# Substitutions in a minibinder against tail tube protein gp19

Our target is the T4-like virus tail tube protein gp19, from Calidithermus.

Target sequence: MSAIPVNAAFFSVEFGDKLKGVFREMSGLGSENEVTQQRATNAKGEVIWFQIPGNLKWNPVTLKQGITTDASSLSLWNWRKEIEEGKYEAAKTNGSIVMYNQAGEEVARWNFEGAWPSKISGPAPNANSNEVAIEELTLVYDKYIRVK

Starting minibinder: DSVWDALAEILRRDLREYRRNGGSRKALREIKREFLREYRRRFGPLSSLEDAILAFLFEQFLREALENPENEDEEIKRFLRAIRNVRRRHRRQ

Structure prediction before any mutation:
Amino acid sequence: MSAIPVNAAFFSVEFGDKLKGVFREMSGLGSENEVTQQRATNAKGEVIWFQIPGNLKWNPVTLKQGITTDASSLSLWNWRKEIEEGKYEAAKTNGSIVMYNQAGEEVARWNFEGAWPSKISGPAPNANSNEVAIEELTLVYDKYIRVK
Amino acid sequence: DSVWDALAEILRRDLREYRRNGGSRKALREIKREFLREYRRRFGPLSSLEDAILAFLFEQFLREALENPENEDEEIKRFLRAIRNVRRRHRRQ
Repeated sequence: MSAIPVNAAFFSVEFGDKLKGVFREMSGLGSENEVTQQRATNAKGEVIWFQIPGNLKWNPVTLKQGITTDASSLSLWNWRKEIEEGKYEAAKTNGSIVMYNQAGEEVARWNFEGAWPSKISGPAPNANSNEVAIEELTLVYDKYIRVK
Repeated sequence: DSVWDALAEILRRDLREYRRNGGSRKALREIKREFLREYRRRFGPLSSLEDAILAFLFEQFLREALENPENEDEEIKRFLRAIRNVRRRHRRQ
């Protein structure tokens, strides 16, 4: 019997026809609000600070040590090319990231809206293989919902 | 008695030969190619995502099995259980 480790075994990633792959690591996912402080004086003459919520910010997600097929690798490069050419709205794609444990069971799922790749690095080509390695992929997105 | 037993035996045989022949990266690539070929023969063509998942899990399996040869059979069982579970998930779509 093993305790259920927090470490995921792998993450599958699917964003339409732009990307289908598997990554070992995921980090950075989350949201936060900017906070503006506003100064006021209370009835005792003391300075107090109000915390005023600012813009909602969705943090980019970073995926590392990934593998895609040759076809998905080409699609991923074309997806990145759309961004380089300034076609941001056309590039936005909905998709999902799924976390699996070492038994191959789904343990978490995030659904993304409006995603696009802000960074791709790697890969060394896999000679004599239809798999293409990705060292790092960073996705920005408009929002996510964790559904599991 | 099952397809999974047949796949396990293929892996046992290939790893045994790999170790008897001194081991090389070329031999490891051939083991992977043979496994995927036999898997597809028994289960049919795979989606692009399924191919990526299997490739990823196979590399992890090989690493663990080669680093821990005393646990090889357990690593084979773990690997095949994982791809079996992934397959069940994708077949329910």

Every structure and every effect on binding you will meet here comes from computation, not from measurement.

## 1. Phe56Leu

We begin in binder helix 3 with Phe56Leu, which is predicted to bind more weakly than the starting design, our incumbent. The phenylalanine rests against target Phe10, Val22, Phe23, Arg24 and Ile67. Leucine loses Phe23 and Ile67, and new contacts from binder Leu49 and Ala52 do not compensate. Presumably this largely nonpolar patch needs a broader side chain to cover it.

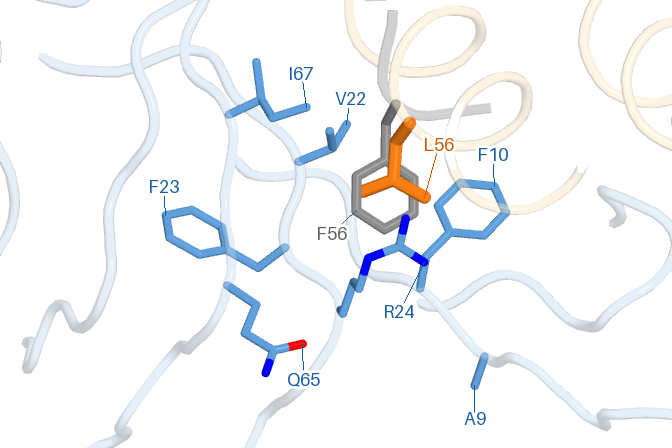
Phe56Leu beside target Phe10, Val22, Phe23, Arg24 and Ile67, with the old side chain gray, the new one orange and target residues blue. Throughout, dashed lines are the polar contacts of just the one model drawn; the text counts only contacts that most of the models share.

## 2. Arg63Asp

With Arg63Asp, also in helix 3, predicted binding is essentially unchanged. The arginine sits near target Arg24, positive beside positive. Aspartate removes that pairing but finds no lasting partner, and binder Gln60 loses its hydrogen bond to Arg24. The effects may cancel, or both may be small. The incumbent stays.

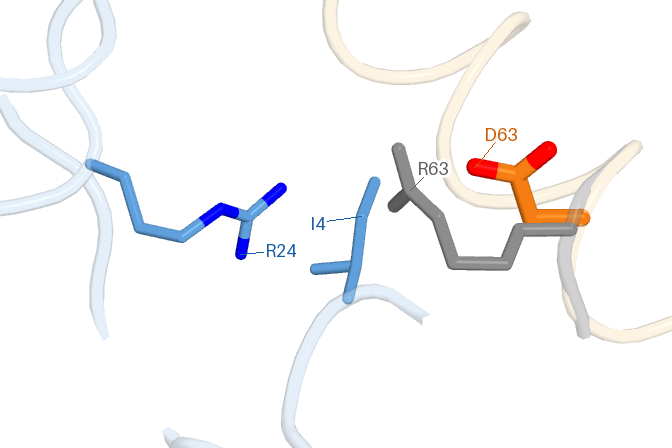
Arg63Asp with target Ile4 and Arg24.

## 3. Phe56Ile

Phe56Ile brings a large predicted loss. Like leucine, isoleucine gives up target Phe23 and Ile67, but here the whole binder also shifts. It picks up some contacts elsewhere, while binder Lys32 and Ala55 both leave target Glu131. Branching close to the backbone may make isoleucine an even poorer stand-in for a flat ring.

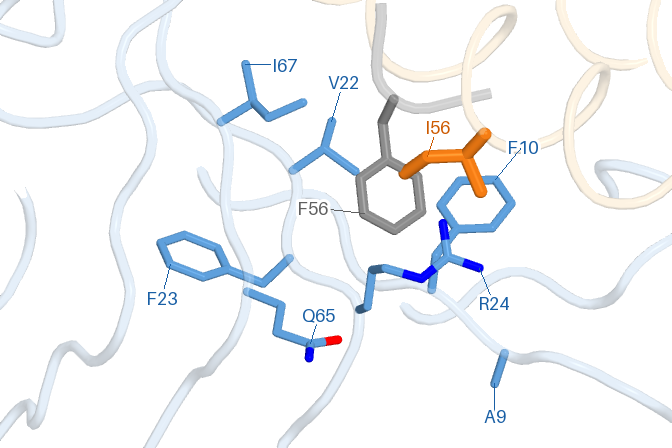
Phe56Ile with target Phe10, Val22, Phe23, Arg24 and Ile67.

## 4. Arg29Asn

Over in helix 2, Arg29Asn leaves the calculation indifferent. The arginine only grazes target Asn128, whereas asparagine forms a hydrogen bond to that residue's backbone. Why no benefit? A bond to an exposed loop may be worth little more than the bonds to water it replaces. We keep arginine.

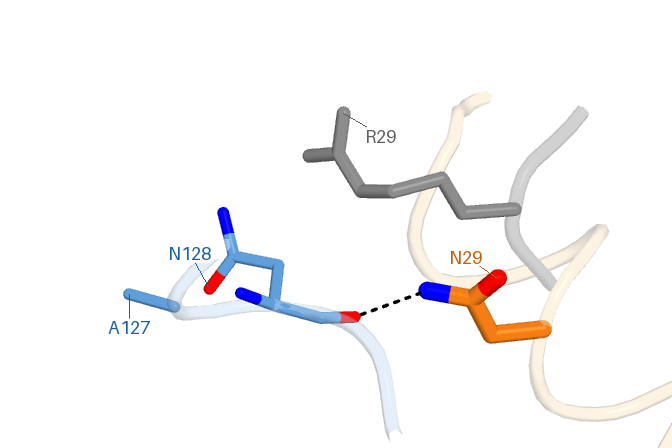
Arg29Asn with target Ala127 and Asn128.

## 5. Val86His

The calculation strongly disfavors Val86His. In the incumbent, this helix 4 valine nestles against target Tyr100 and Gly104. The mutant cannot be placed reliably on the target, so we have no new contacts to read. A larger, polar ring plausibly fits badly where a compact hydrophobic group sat.

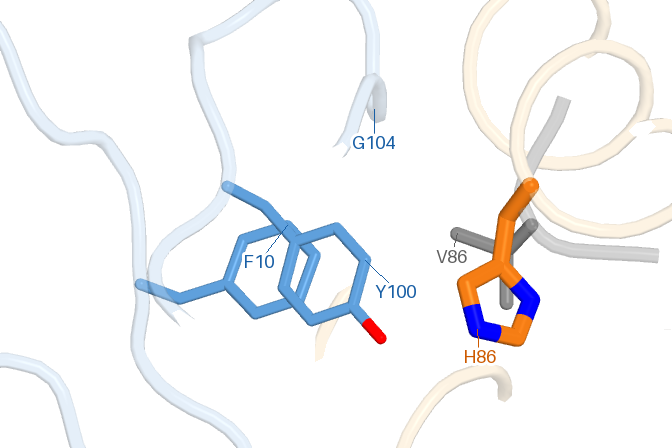
Val86His with target Phe10, Tyr100 and Gly104.

## 6. Leu49Ile + Phe56Ala

Leu49Ile + Phe56Ala, both in helix 3, is predicted to bind much more weakly, and no dependable binding arrangement emerges. Binder Leu49 had leaned on target Lys20, and Phe56 had covered the patch around target Val22. Given the earlier mutants, I suspect the missing ring, but this pair cannot separate the substitutions.

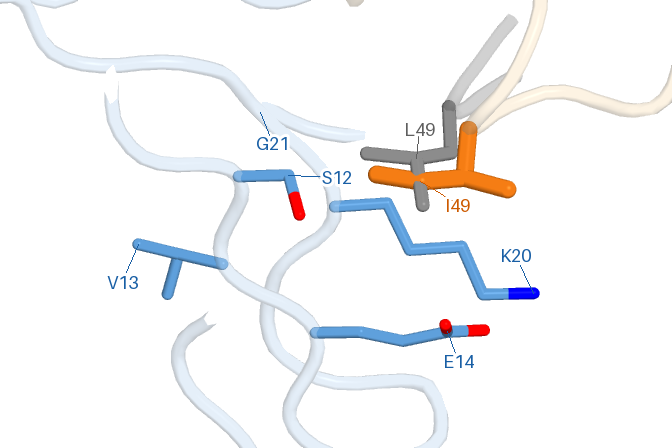
The Leu49Ile substitution with target Ser12, Val13, Glu14, Lys20 and Gly21.

## 7. Arg89Asp

Arg89Asp, in helix 4, gives a predicted gain and becomes the incumbent. The arginine forms a salt bridge with target Glu106 but also lies near the positive target Arg109. Aspartate gives up the bridge and puts a negative charge near Glu106, while binder Ala52 slips off target Gly21. Relief from Arg109 may help, but these contacts do not really explain the result.

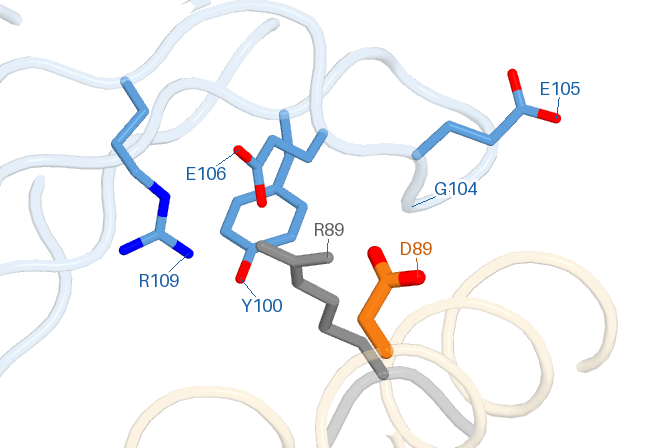
Arg89Asp with target Glu105, Glu106 and Arg109.

## 8. Gln60Phe

For Gln60Phe, the predicted loss is large. In the current incumbent, this helix 3 glutamine only brushes target Ala8 and Arg24. Phenylalanine reaches target Gln102, and binder Ala52 and Ala82 gain contacts. But binder Phe56 loses target Ile67, and binder Val86 loses target Tyr100. The bulky ring seems to win peripheral contact at the expense of central packing.

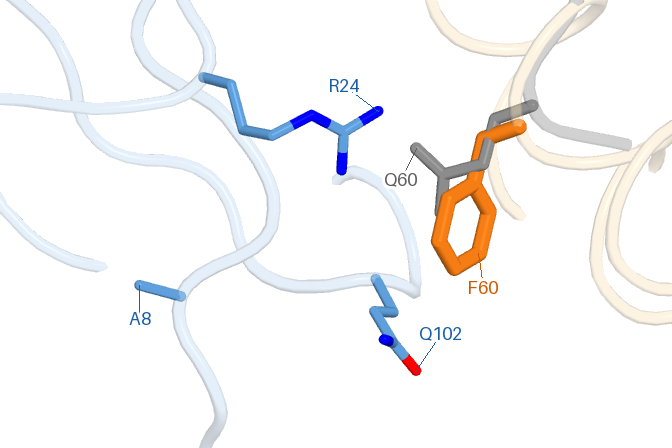
Gln60Phe with target Ala8, Arg24 and Gln102.

## 9. Ala82Gly + Val86Ala

Ala82Gly + Val86Ala is heavily disfavored by the calculation, which finds no trustworthy placement for the binder. Ala82 had skimmed the target loop from Gln102 to Gly104, and Val86 had met target Tyr100 and Gly104. Both substitutions trim helix 4, and glycine also tends to destabilize helices. Either or both could be responsible.

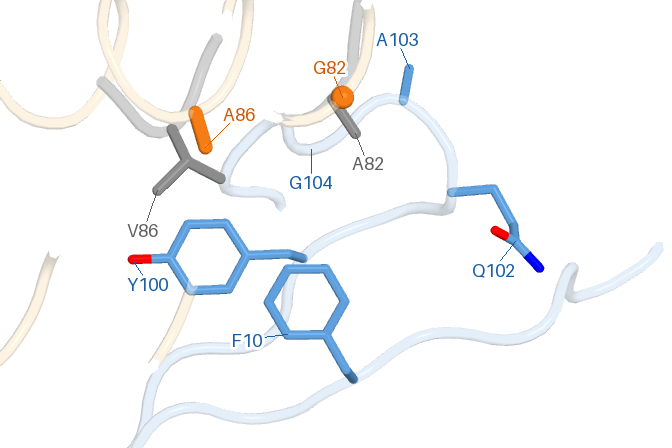
Ala82Gly + Val86Ala with target Tyr100, Gln102, Ala103 and Gly104.

## 10. Ala52Leu

Back in helix 3, Ala52Leu is predicted to bind more tightly. Alanine hardly reaches target Gly21, Val22 and Ile67, while leucine settles against target Lys20, Ile67, Thr68 and Thr69. It apparently fills spare room, enough to outweigh binder Ile53 losing target Ser12 and binder Val86 losing target Tyr100. Our incumbent now carries Ala52Leu + Arg89Asp.

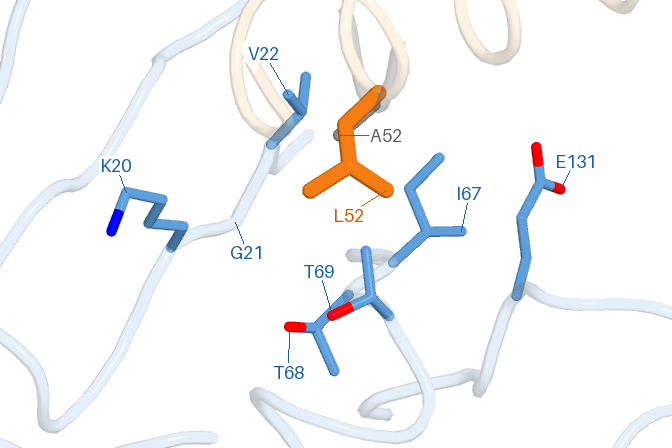
Ala52Leu with target Lys20, Gly21, Val22, Ile67, Thr68 and Thr69.

## 11. Lys32Pro + Ala55Glu

The result for Lys32Pro + Ala55Glu is a predicted loss. Both positions face target Glu131. Proline removes the lysine's salt bridge and may distort helix 2. Glutamate, in helix 3, keeps the alanine's contact but sets acid beside acid. Elsewhere, binder Asp89 gains a hydrogen bond to the backbone of target Glu106, and binder Arg63 approaches target Arg24. Poorer charge matching is a reasonable reading, though we cannot apportion the blame.

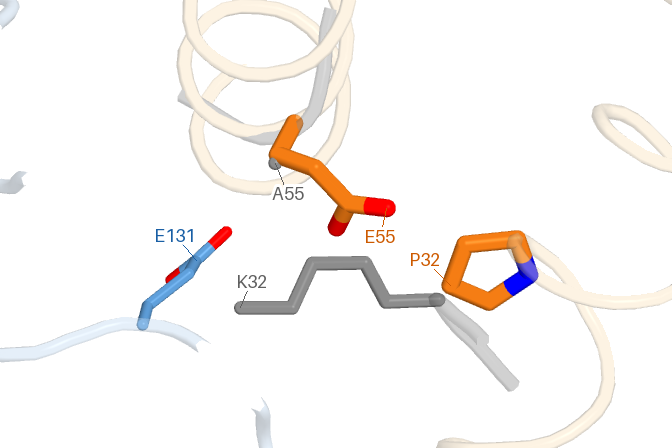
Lys32Pro + Ala55Glu with target Glu131.

## 12. Lys32Ile + Asn85Gln

Predicted binding falls sharply with Lys32Ile + Asn85Gln. Again the salt bridge to target Glu131 disappears. In helix 4, glutamine still lies against target Gly104 and Glu105, but lacks the asparagine's hydrogen bond to the backbone of target Ala103. An extra methylene may put the amide out of register. With changes at separate sites, neither cost is isolated.

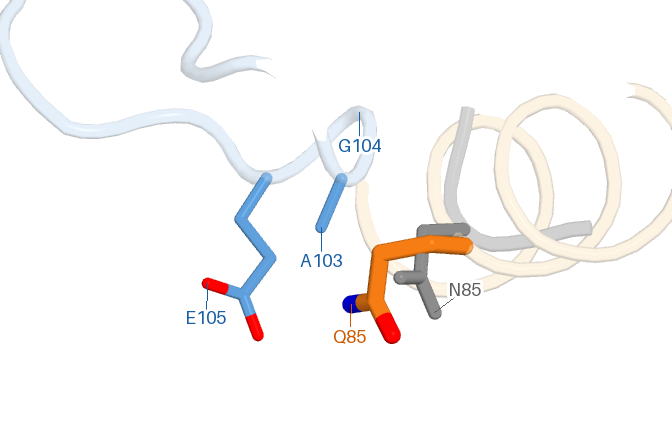
The Asn85Gln substitution with target Ala103, Gly104 and Glu105.

## 13. Ile53Leu

Ile53Leu, in helix 3, makes no real predicted difference. Both isomers touch target Phe10 and Val22, and leucine adds target Tyr100. Binder Leu52 and Ala82 also gain contacts, so a busier interface need not be a more favored one. This site appears to accept either hydrophobic shape, and the incumbent retains isoleucine.

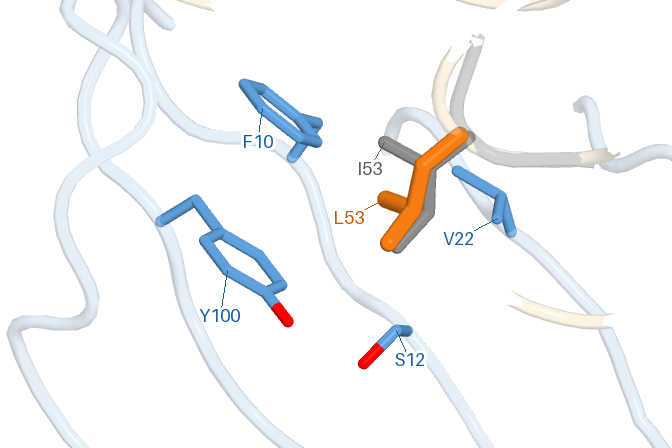
Ile53Leu with target Phe10, Ser12, Val22 and Tyr100.

## 14. Asn85Asp

Asn85Asp is predicted to bind far more weakly. Aspartate is about the size of asparagine, but it cannot donate a hydrogen bond, and it brings negative charge near target Glu105. The bond to target Ala103 goes, along with the close fit against Gly104 and Glu105. Binder Gln60 also loses its bond to target Arg24. Together with the glutamine mutant, this suggests the loop suits a short, neutral amide.

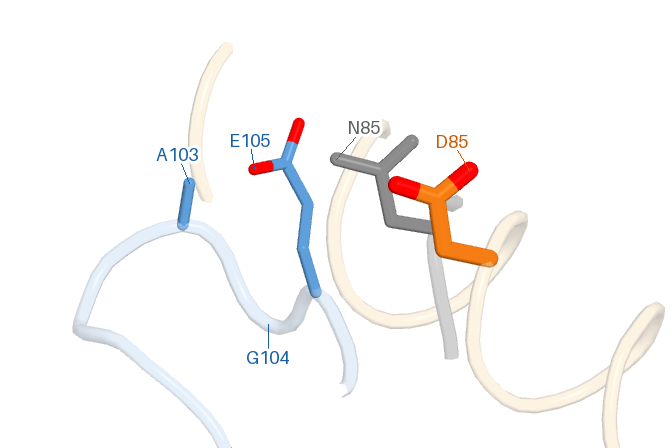
Asn85Asp with target Ala103, Gly104 and Glu105.

## 15. Ser48Glu + Leu49Ile

The calculation favors Ser48Glu + Leu49Ile, and this helix 3 pair joins the incumbent. Serine scarcely meets target Lys20, whereas glutamate lies along Lys20 and Thr69 and hydrogen-bonds to the latter. Isoleucine keeps the leucine's contact with target Ser12 and adds Glu14. Further along, binder Ile53 and Val86 engage target Tyr100, and Val86 forms a backbone-to-backbone hydrogen bond with target Gly104. The binder seems better seated overall, and the credit belongs to the pair.

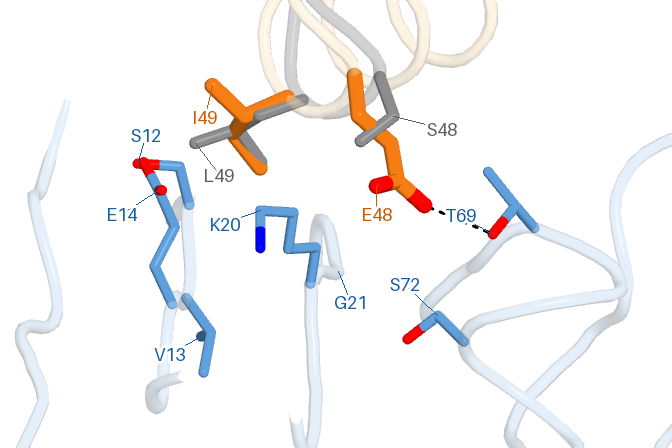
Ser48Glu + Leu49Ile with target Ser12, Glu14, Lys20 and Thr69.

## 16. Arg81Val

Arg81Val comes out about level in predicted binding. On helix 4, valine makes firmer contact with target Ala103 than arginine does. However, binder Val86 loses target Tyr100 and its bond to Gly104, and binder Asp89 loses a hydrogen bond to the backbone of target Glu106. The trade is probably even, and the incumbent stands.

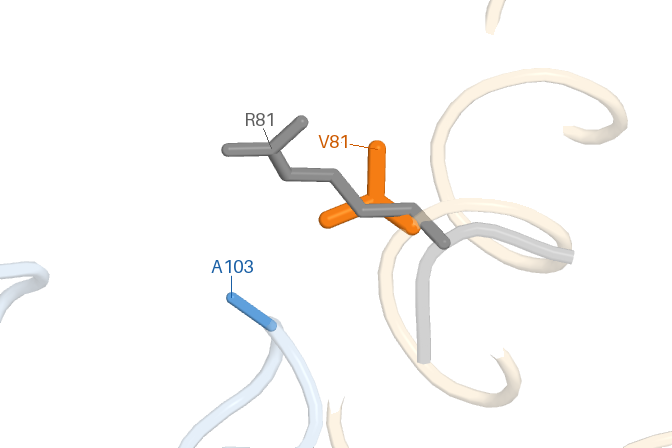
Arg81Val with target Ala103.

## What this target wants

The best design carries Ser48Glu + Leu49Ile + Ala52Leu + Arg89Asp. It shows a large predicted gain over the start, with a confidently modelled interface.

Final minibinder: DSVWDALAEILRRDLREYRRNGGSRKALREIKREFLREYRRRFGPLSEIEDLILAFLFEQFLREALENPENEDEEIKRFLRAIRNVRRDHRRQ

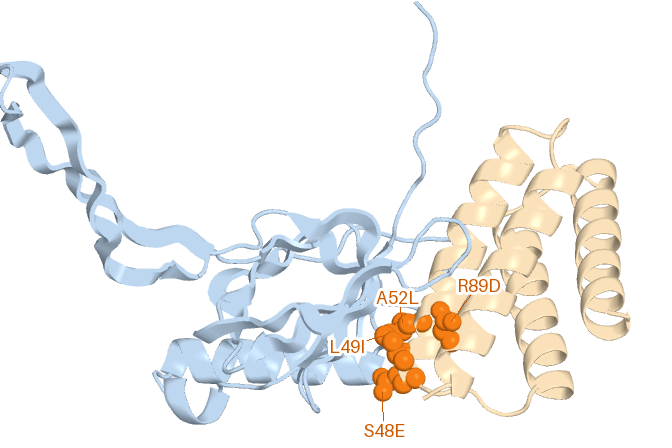
The final complex, with the target pale blue, the binder pale orange and side chains that differ from the start as orange spheres.

On helix 3, the predictions favor a hydrophobic core. Keep the aromatic ring at binder position 56, over the patch running from target Phe10 to Ile67, and avoid smaller aliphatic replacements. Beside it, position 52 does better with leucine than alanine, and position 53 takes isoleucine or leucine. Binder Glu48 and Ile49, favored together, extend the interface to target Thr69 and Glu14.

On helix 4, the calculation prefers a close fit to the target loop around Gly104: a short hydrogen-bond donor at binder position 85 and a compact valine at 86. Aspartate is favored over arginine at 89, where the final model has it bonded to the backbone of target Glu106. On helix 2, binder Lys32 looks worth keeping opposite target Glu131, although it was only ever changed alongside another residue.

The predictions argue against an acid at binder position 85, histidine at 86, phenylalanine at 60, and trimming 82 and 86 together. The substitutions tried at 29, 63 and 81 matter little. Above all, they favor filling spare room beside the core while leaving its existing packing intact.